The target was the FAD assembly factor SdhE from Gammaproteobacteria: MTTDEQLASTDVEALRRLRWSCRRGMLELDLLLDAFLKHGFVKLDARGRETFERLLDYPDTTLLQLLMGQMQSSDRDVAHVVEFIRQTARHPS

The starting design was a 65-residue minibinder: SPEEREELGRIREYRERFARQRRVVLDARRRGADPATLKRAEELLNRYDFLIEVFKRRLAEVRAQ

Folding the sequences together gives this model.
């Protein structure tokens, strides 16, 4: 199970984990992250996807401040993904 | 539809939150609140405005289904 079967199983597990990590129990975060998973995540390159996964490890209050535009990250990769999440919420297709 | 009613309810609720917070901001300006207090009040107002826009986009998506 090292090629197609392992990759397919890993992709399903990774997507399930990603969806779970996006369920924060806070309306604002859940709405923005759900829209992003649906419309924006597919548009990220590998570096962007890795950055998004790191972003999901942030405390909810920090993530909210970033996504609401109340805080700016000095990490350029994080700032880019944050802006993309915000734009996706306003223009999902 | 249930989804349409949900989004309309959110828009109504957050418009009410926006109106209340607008009064908070206007009062803070009138009494000369310190810059940090005023900034926090204005940030919350802007948050509600942003979320209302998000809810409107979601409503449009639901209606297009």
């Amino acid at each position: 199970m090292t090629t197609d079967e392992q990759l397919a199983s890993t992709d399903v597990e990774a997507l399930r984990r990603l969806r779970w990590s996006c369920r924060r129990g806070m309306l604002e975060l859940d709405l923005l992250l759900d829209a992003f998973l649906k419309h924006g995540f597919v548009k990220l390159d590998a570096r962007g996807r890795e950055t998004f996964e790191r972003l999901l490890d942030y405390p909810d209050t920090t993530l909210l401040q970033l996504l609401m535009g109340q805080m700016q990250s000095s990490d350029r990769d994080v700032a880019h993904v944050v802006e993309f999440i915000r734009q996706t919420a306003r223009h999902p297709s | 539809s249930p989804e349409e009613r949900e989004e309309l309810g959110r828009i109504r609720e957050y418009r009410e939150r926006f109106a209340r917070q607008r009064r908070v901001v206007l009062d803070a300006r009138r009494r000369g609140a310190d810059p940090a207090t005023l900034k926090r009040a204005e940030e919350l107002l802007n948050r509600y405005d942003f979320l209302i826009e998000v809810f409107k986009r979601r409503l449009a998506e639901v209606r297009a289904q």

The site on SdhE combined hydrophobic helical residues (Leu27, Leu31, Leu32, Met68) with charged ones (Glu28, Arg86, Arg90) and the loop residues Gln70 and Pro92. The binder met it mainly through its second helix, while its first helix reached target Leu27. All structures, and all gains, losses and ties described here, were computational estimates rather than measurements. Each mutant was built on and compared with the incumbent, the best design so far.

## Mutant 1: position 53

Swapping glutamate 53 to leucine was computed to be strongly negative for binding. On the binder's second helix, Glu53 had lain against target Arg90 and formed a salt bridge with it. Leucine could offer no such charge pairing, a possible cause, although the mutant gave no reliable bound structure to inspect.

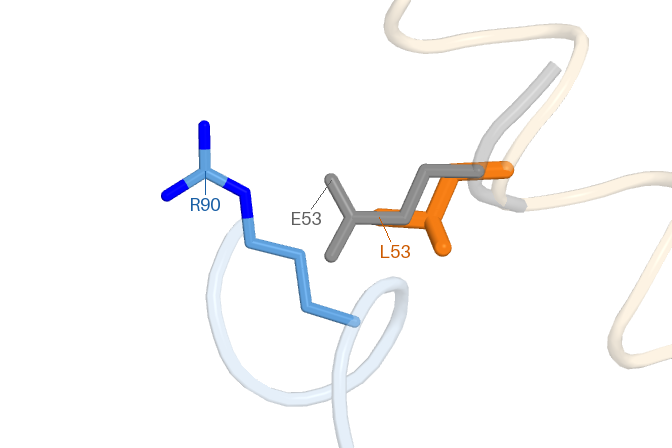
Glutamate 53 to leucine beside target Arg90, with the old side chain gray, the new one orange and the target blue. Only one of the repeated predictions is pictured each time, with dashes for its possible hydrogen bonds; some don't hold up in repeat predictions, and the text doesn't count them.

## Mutant 2: positions 10 and 61

The binder was changed by two swaps, arginine 10 to leucine and glutamate 61 to aspartate, and predicted binding suffered. Arg10, on the first helix, had grazed target Leu27 and Leu31; Glu61, on the second, had grazed target His39 and Pro92. The mutant could not be placed confidently, and these faint contacts did not explain the loss.

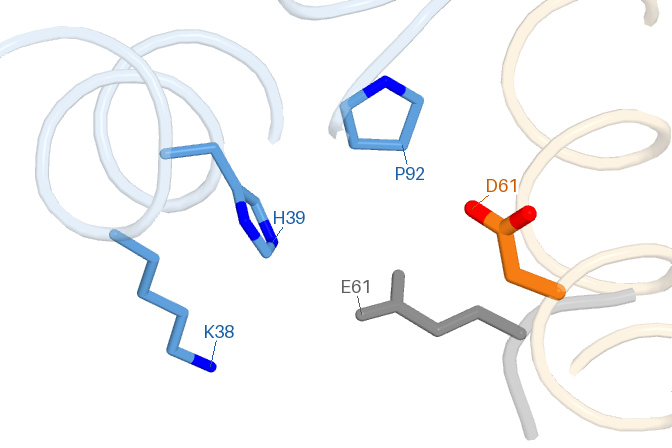
Glutamate 61 to aspartate, with target Lys38, His39 and Pro92.

## Mutant 3: position 55

With phenylalanine 55 changed to valine, modelled engagement stayed about the same. The smaller second-helix side chain nearly lost touch with target Leu31. Elsewhere, binder Arg10 settled against target Leu27 and binder Arg58 paired with target Asp34, perhaps compensating. The incumbent stood.

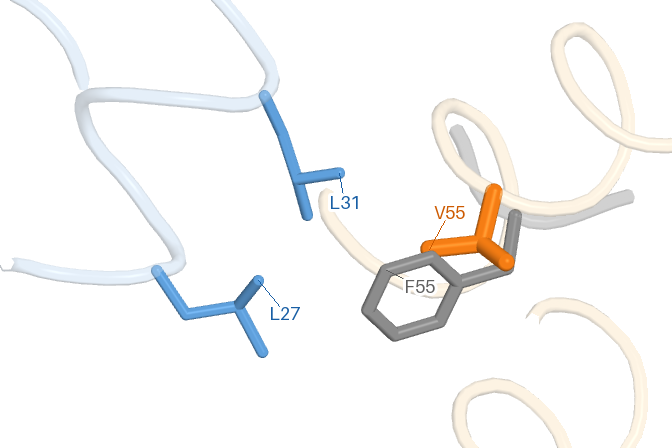
Phenylalanine 55 to valine, with target Leu27 and Leu31.

## Mutant 4: position 10

Arginine 10 to phenylalanine was computed to be roughly flat for binding. The ring rested on target Leu27, which arginine had only brushed, and binder Arg47 reached target Leu64. The extra contact brought no clear benefit, and the swap was not kept.

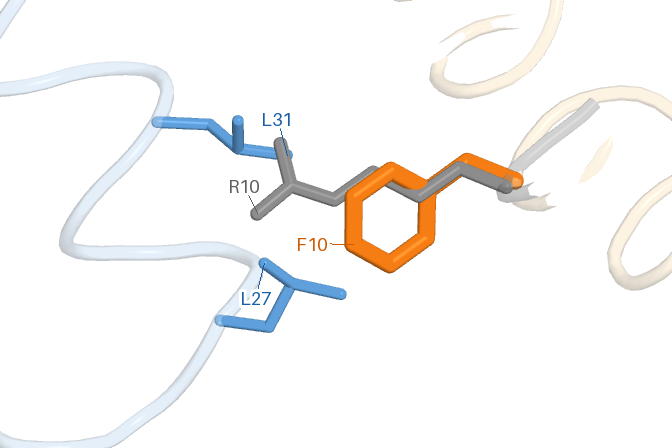
Arginine 10 to phenylalanine, with target Leu27 and Leu31.

## Mutant 5: position 51

Changing leucine 51 to methionine brought a large predicted enhancement. From the second helix, leucine had packed against target Glu28; methionine kept that contact and added target Met68. Its longer, flexible chain probably spanned the two more easily. Binder Tyr14 also gained a hydrogen bond to target Glu28, and binder Arg47 met target Leu64. This mutant became the incumbent.

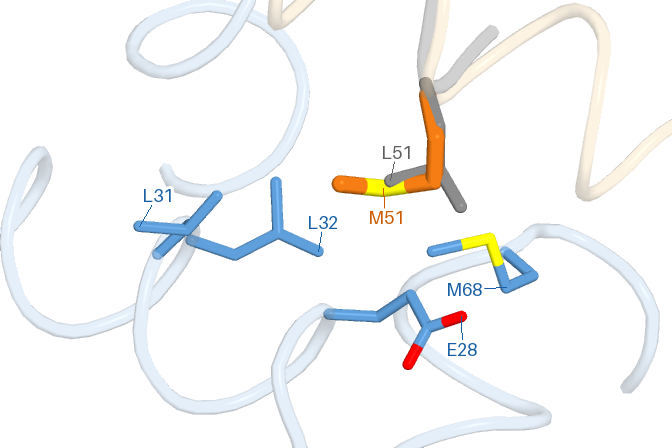
Leucine 51 to methionine, with target Glu28, Leu31, Leu32 and Met68.

## Mutant 6: position 50

Modelled engagement waned sharply on swapping phenylalanine 50 to tryptophan. In the incumbent, this second-helix ring lay against target Leu32, Met68 and Arg90. Tryptophan traded Leu32 for target Arg86, while binder Met51 lost target Met68 and binder Glu53 lost its salt bridge. The larger ring seemed to fit only at its neighbours' expense.

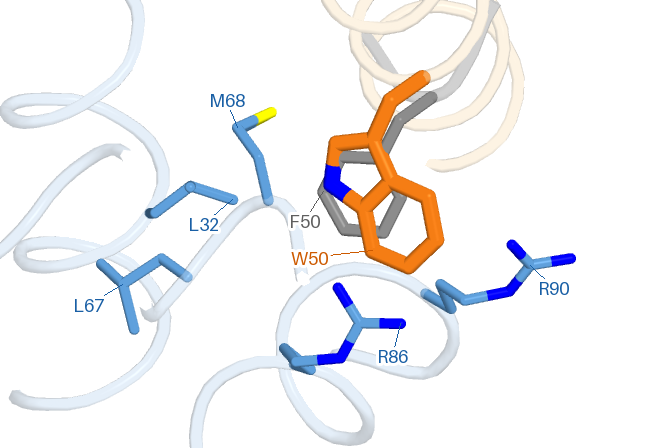
Phenylalanine 50 to tryptophan, with target Leu32, Met68, Arg86 and Arg90.

## Mutant 7: position 61

Against the incumbent, glutamate 61 to leucine came out about even in computed binding. Leucine packed against target Pro92, where glutamate had only skimmed that residue and target His39. A hydrophobic contact so near the binder's end apparently counted for little, and Glu61 stayed.

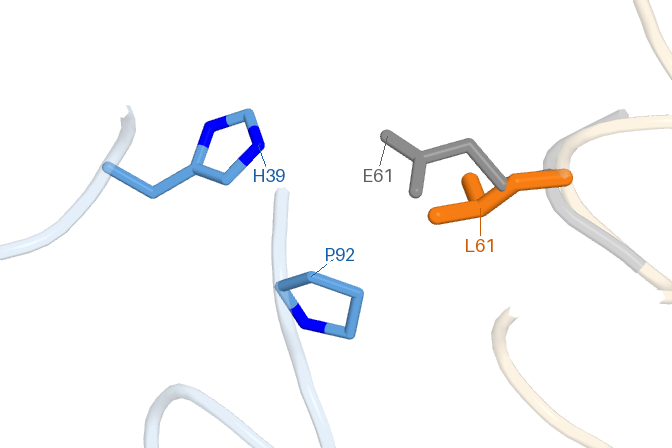
Glutamate 61 to leucine, with target His39 and Pro92.

## Mutant 8: positions 57 and 58

The second helix took two swaps, arginine 57 to tryptophan and arginine 58 to tyrosine, and a severe impairment was predicted. Tryptophan kept arginine's packing on target Arg90 and the hydrogen bond to its backbone, adding target His91 and Pro92. Tyrosine kept target Leu31 and added Ala35. The broader contacts did not explain the loss; ring bulk or removal of positive charge might have, but neither swap was isolated.

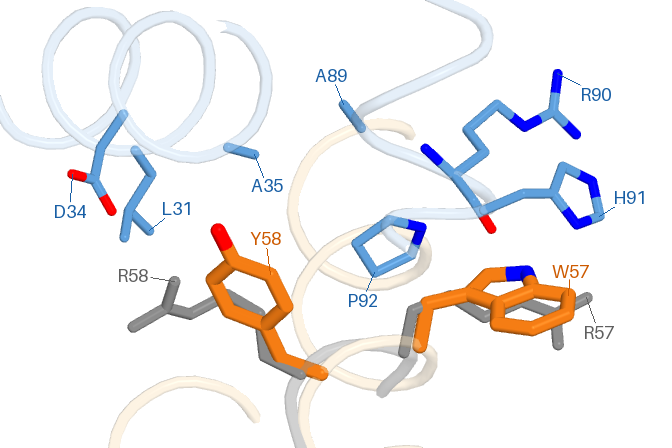
Arginine 57 to tryptophan and arginine 58 to tyrosine, with target Leu31, Ala35, Arg90, His91 and Pro92.

## Mutant 9: position 10

With arginine 10 changed to proline, predicted engagement fell steeply. The light touch on target Leu27 and Leu31 disappeared. Binder Arg58 approached the like-charged target Lys38, although binder Glu61 gained a hydrogen bond to target His39. Since phenylalanine had been tolerated here, the likely trouble was distortion of the first helix by proline, which lacks a backbone hydrogen-bond donor.

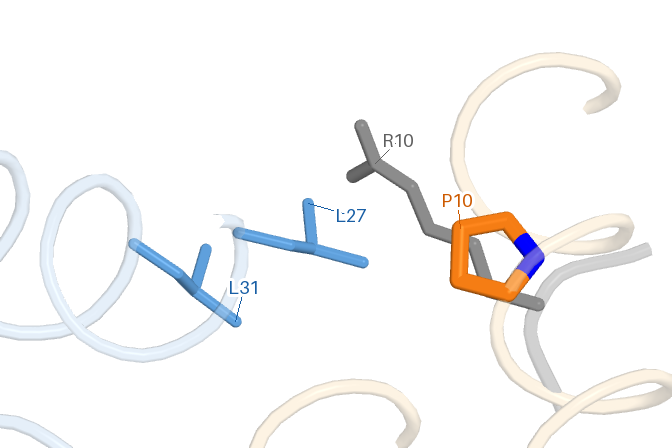
Arginine 10 to proline, with target Leu27 and Leu31.

## Mutant 10: positions 43 and 61

Glutamate 43 to leucine with glutamate 61 to asparagine was computed to be about neutral. On the binder's second helix, Glu43 had packed against target Gln70 and made a backbone hydrogen bond to it; leucine merely brushed target Gly69 and Gln70. Binder Asn61 only skimmed target Pro92. These loop contacts appeared dispensable, and neither swap was kept.

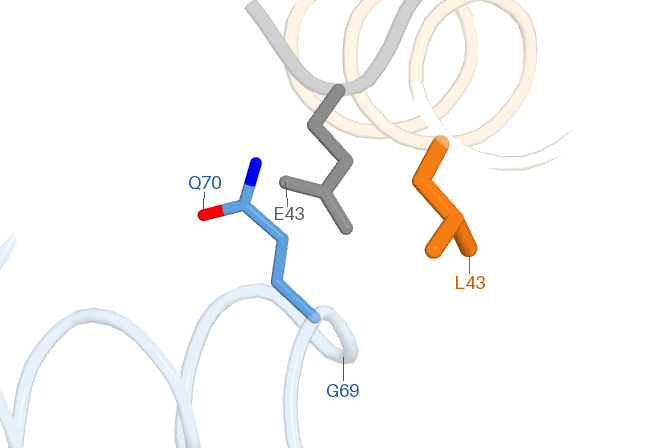
Glutamate 43 to leucine, with target Gly69 and Gln70.

## Mutant 11: position 14

Changing tyrosine 14 to glutamine led to a large predicted impairment. From the first helix, tyrosine had rested on target Leu27 and hydrogen-bonded to target Glu28. Glutamine held neither, probably lacking the ring's reach and flat surface. Binder Glu43 also lost its backbone hydrogen bond to target Gln70.

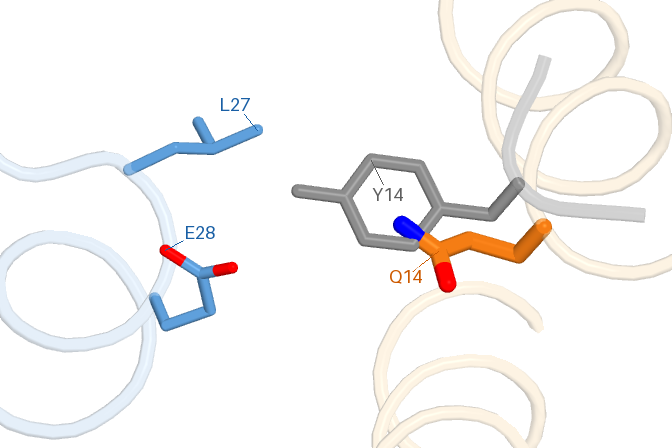
Tyrosine 14 to glutamine, with target Leu27 and Glu28.

## Mutant 12: positions 49 and 58

Modelled engagement weakened with aspartate 49 to glutamate and arginine 58 to leucine, both on the second helix. Position 49 made no lasting target contact either way, and leucine kept arginine's packing against target Leu31. Binder Arg57 shifted its hydrogen bond from the backbone of target Arg90 to that of Ala89 and reached target Pro92. These changes offered no clear cause.

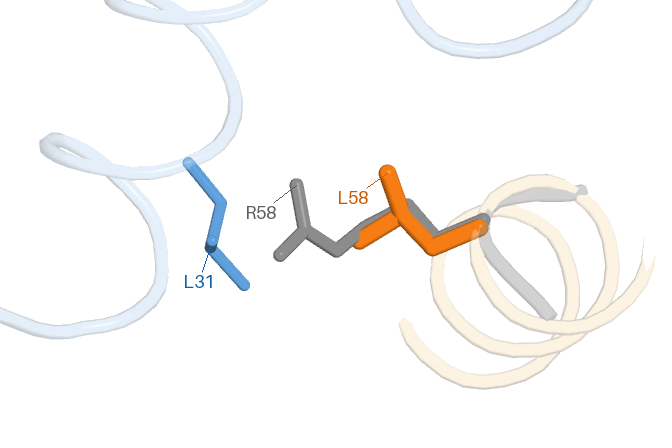
Arginine 58 to leucine, with target Leu31.

## Mutant 13: position 40

Arginine 40 to alanine was essentially flat for computed binding and was not kept. Neither side chain at this second-helix position steadily touched the target. Binder Glu53 nevertheless lost its salt bridge to target Arg90, suggesting that the bridge alone did not account for the large cost of leucine at position 53.

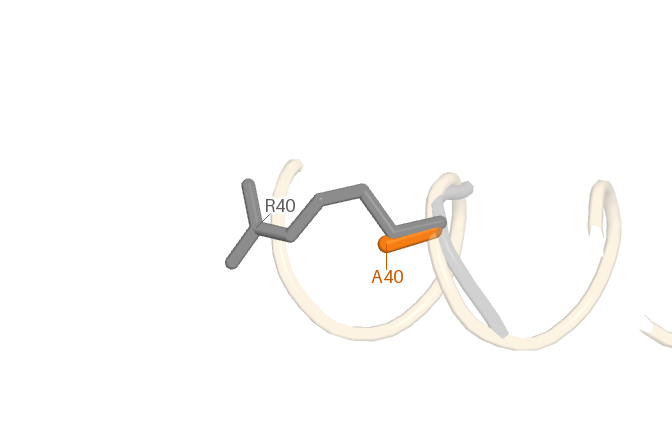
Arginine 40 to alanine, with no target residue close enough to draw.

## Mutant 14: position 14

The binder was changed by swapping tyrosine 14 to phenylalanine, and predicted binding declined. Without the hydroxyl, the ring lost its hydrogen bond to target Glu28, scarcely touched that residue and left target Leu27. Binder Met51 lost target Met68, though binder Arg57 gained target Pro92. The loss was milder than with glutamine, suggesting that both ring and hydroxyl contributed.

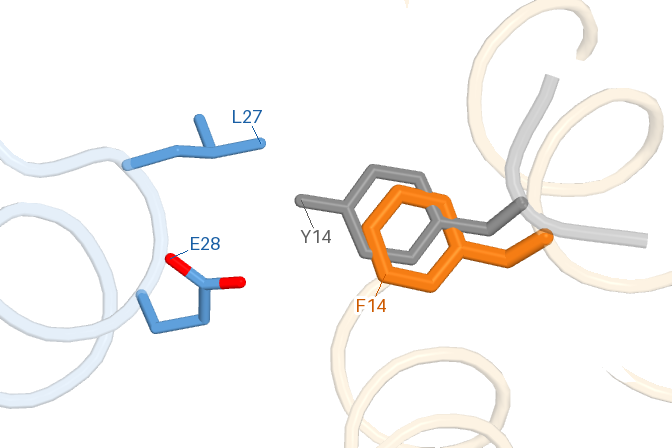
Tyrosine 14 to phenylalanine, with target Leu27 and Glu28.

## Mutant 15: position 57

With arginine 57 changed to asparagine, predicted engagement intensified. Arginine had lain against target Arg90 and hydrogen-bonded to its backbone. Asparagine bonded to the backbones of both target Ala89 and Arg90 and packed against Pro92, so a compact amide seemed to suit this stretch. Binder Arg58 paired with target Asp34 but neared target Lys38, binder Glu61 bonded to target His39, and binder Arg47 left target Leu64. This mutant became the incumbent.

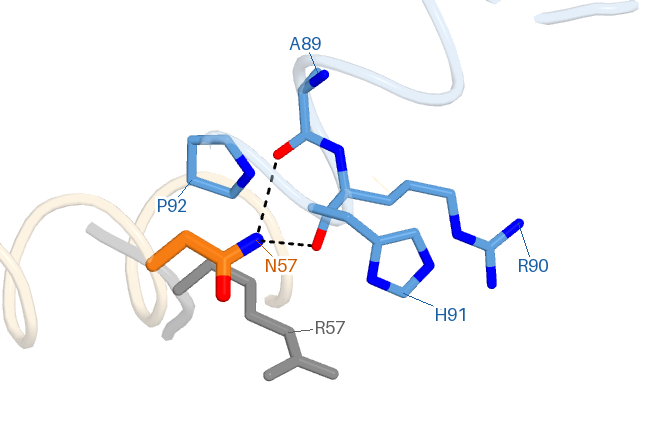
Arginine 57 to asparagine, with target Ala89, Arg90, His91 and Pro92.

## Mutant 16: positions 47 and 53

Arginine 47 to alanine with glutamate 53 to arginine was computed to be negative for binding. On the second helix, alanine kept arginine's contact with target Met68 and added target Gln70. Binder Arg53 replaced the salt bridge with a positive charge beside target Arg90. Repulsion was a plausible cause, though the paired swaps prevented firm attribution.

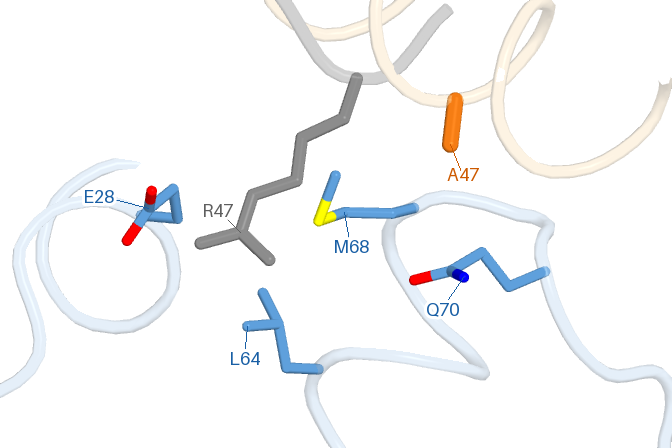
Arginine 47 to alanine, with target Glu28, Leu64, Met68 and Gln70.

## Mutant 17: positions 7 and 47

The binder took glutamate 7 to leucine and arginine 47 to alanine, and a predicted enhancement followed. On the first helix, Leu7 brushed target Leu27 and Leu31, where glutamate had made no steady contact. Binder Ala47 again met target Met68 and Gln70. Binder Glu6 and Arg10 settled on target Leu27, and Arg10 formed a salt bridge with target Glu28.

These gains apparently outweighed the contacts that binder Glu43, Asn57 and Arg58 lost with target Gln70, Pro92 and Asp34, respectively. Neither swap could take sole credit, and both were kept.

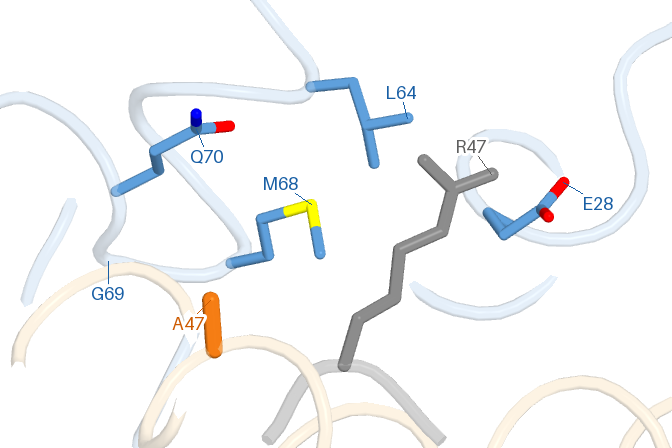
Arginine 47 to alanine, with target Met68, Gly69 and Gln70.

## What the predictions favored

Mutant 17 was the best overall, carrying Leu7, Ala47, Met51 and Asn57. Its interface was confidently modelled, and its predicted binding was far better than that of the start.

Its sequence was: SPEERELLGRIREYRERFARQRRVVLDARRRGADPATLKRAEELLNAYDFMIEVFKNRLAEVRAQ

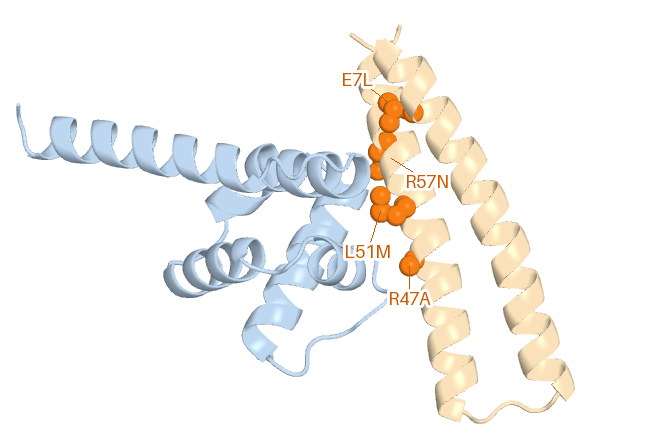
The final complex, with the target pale blue, the binder pale orange and the side chains that differ from the start as orange spheres.

The predictions favored a well-fitted hydrophobic centre on the binder: Phe50 against target Leu32, Met68, Arg86 and Arg90, and a flexible Met51 spanning target Glu28, Leu32 and Met68. Binder Val54, Phe55 and Arg58 covered target Leu31, with valine tolerated at position 55.

Around that centre, they favored matched polar groups on the binder: Tyr14 for target Glu28, Glu53 opposite target Arg90, and Asn57 for the target backbone at Ala89 and Arg90. A small side chain at binder position 47 was favored together with leucine at 7, while positions 40, 43 and 61 tolerated some change.

They disfavored proline at binder position 10, tryptophan at 50, and giving up Tyr14 or Glu53. Both double mutants that replaced binder Arg58 also fared worse. Extra hydrophobic contact alone did not reliably improve predicted binding; side chains that suited the shape and polarity of their patch of SdhE did better.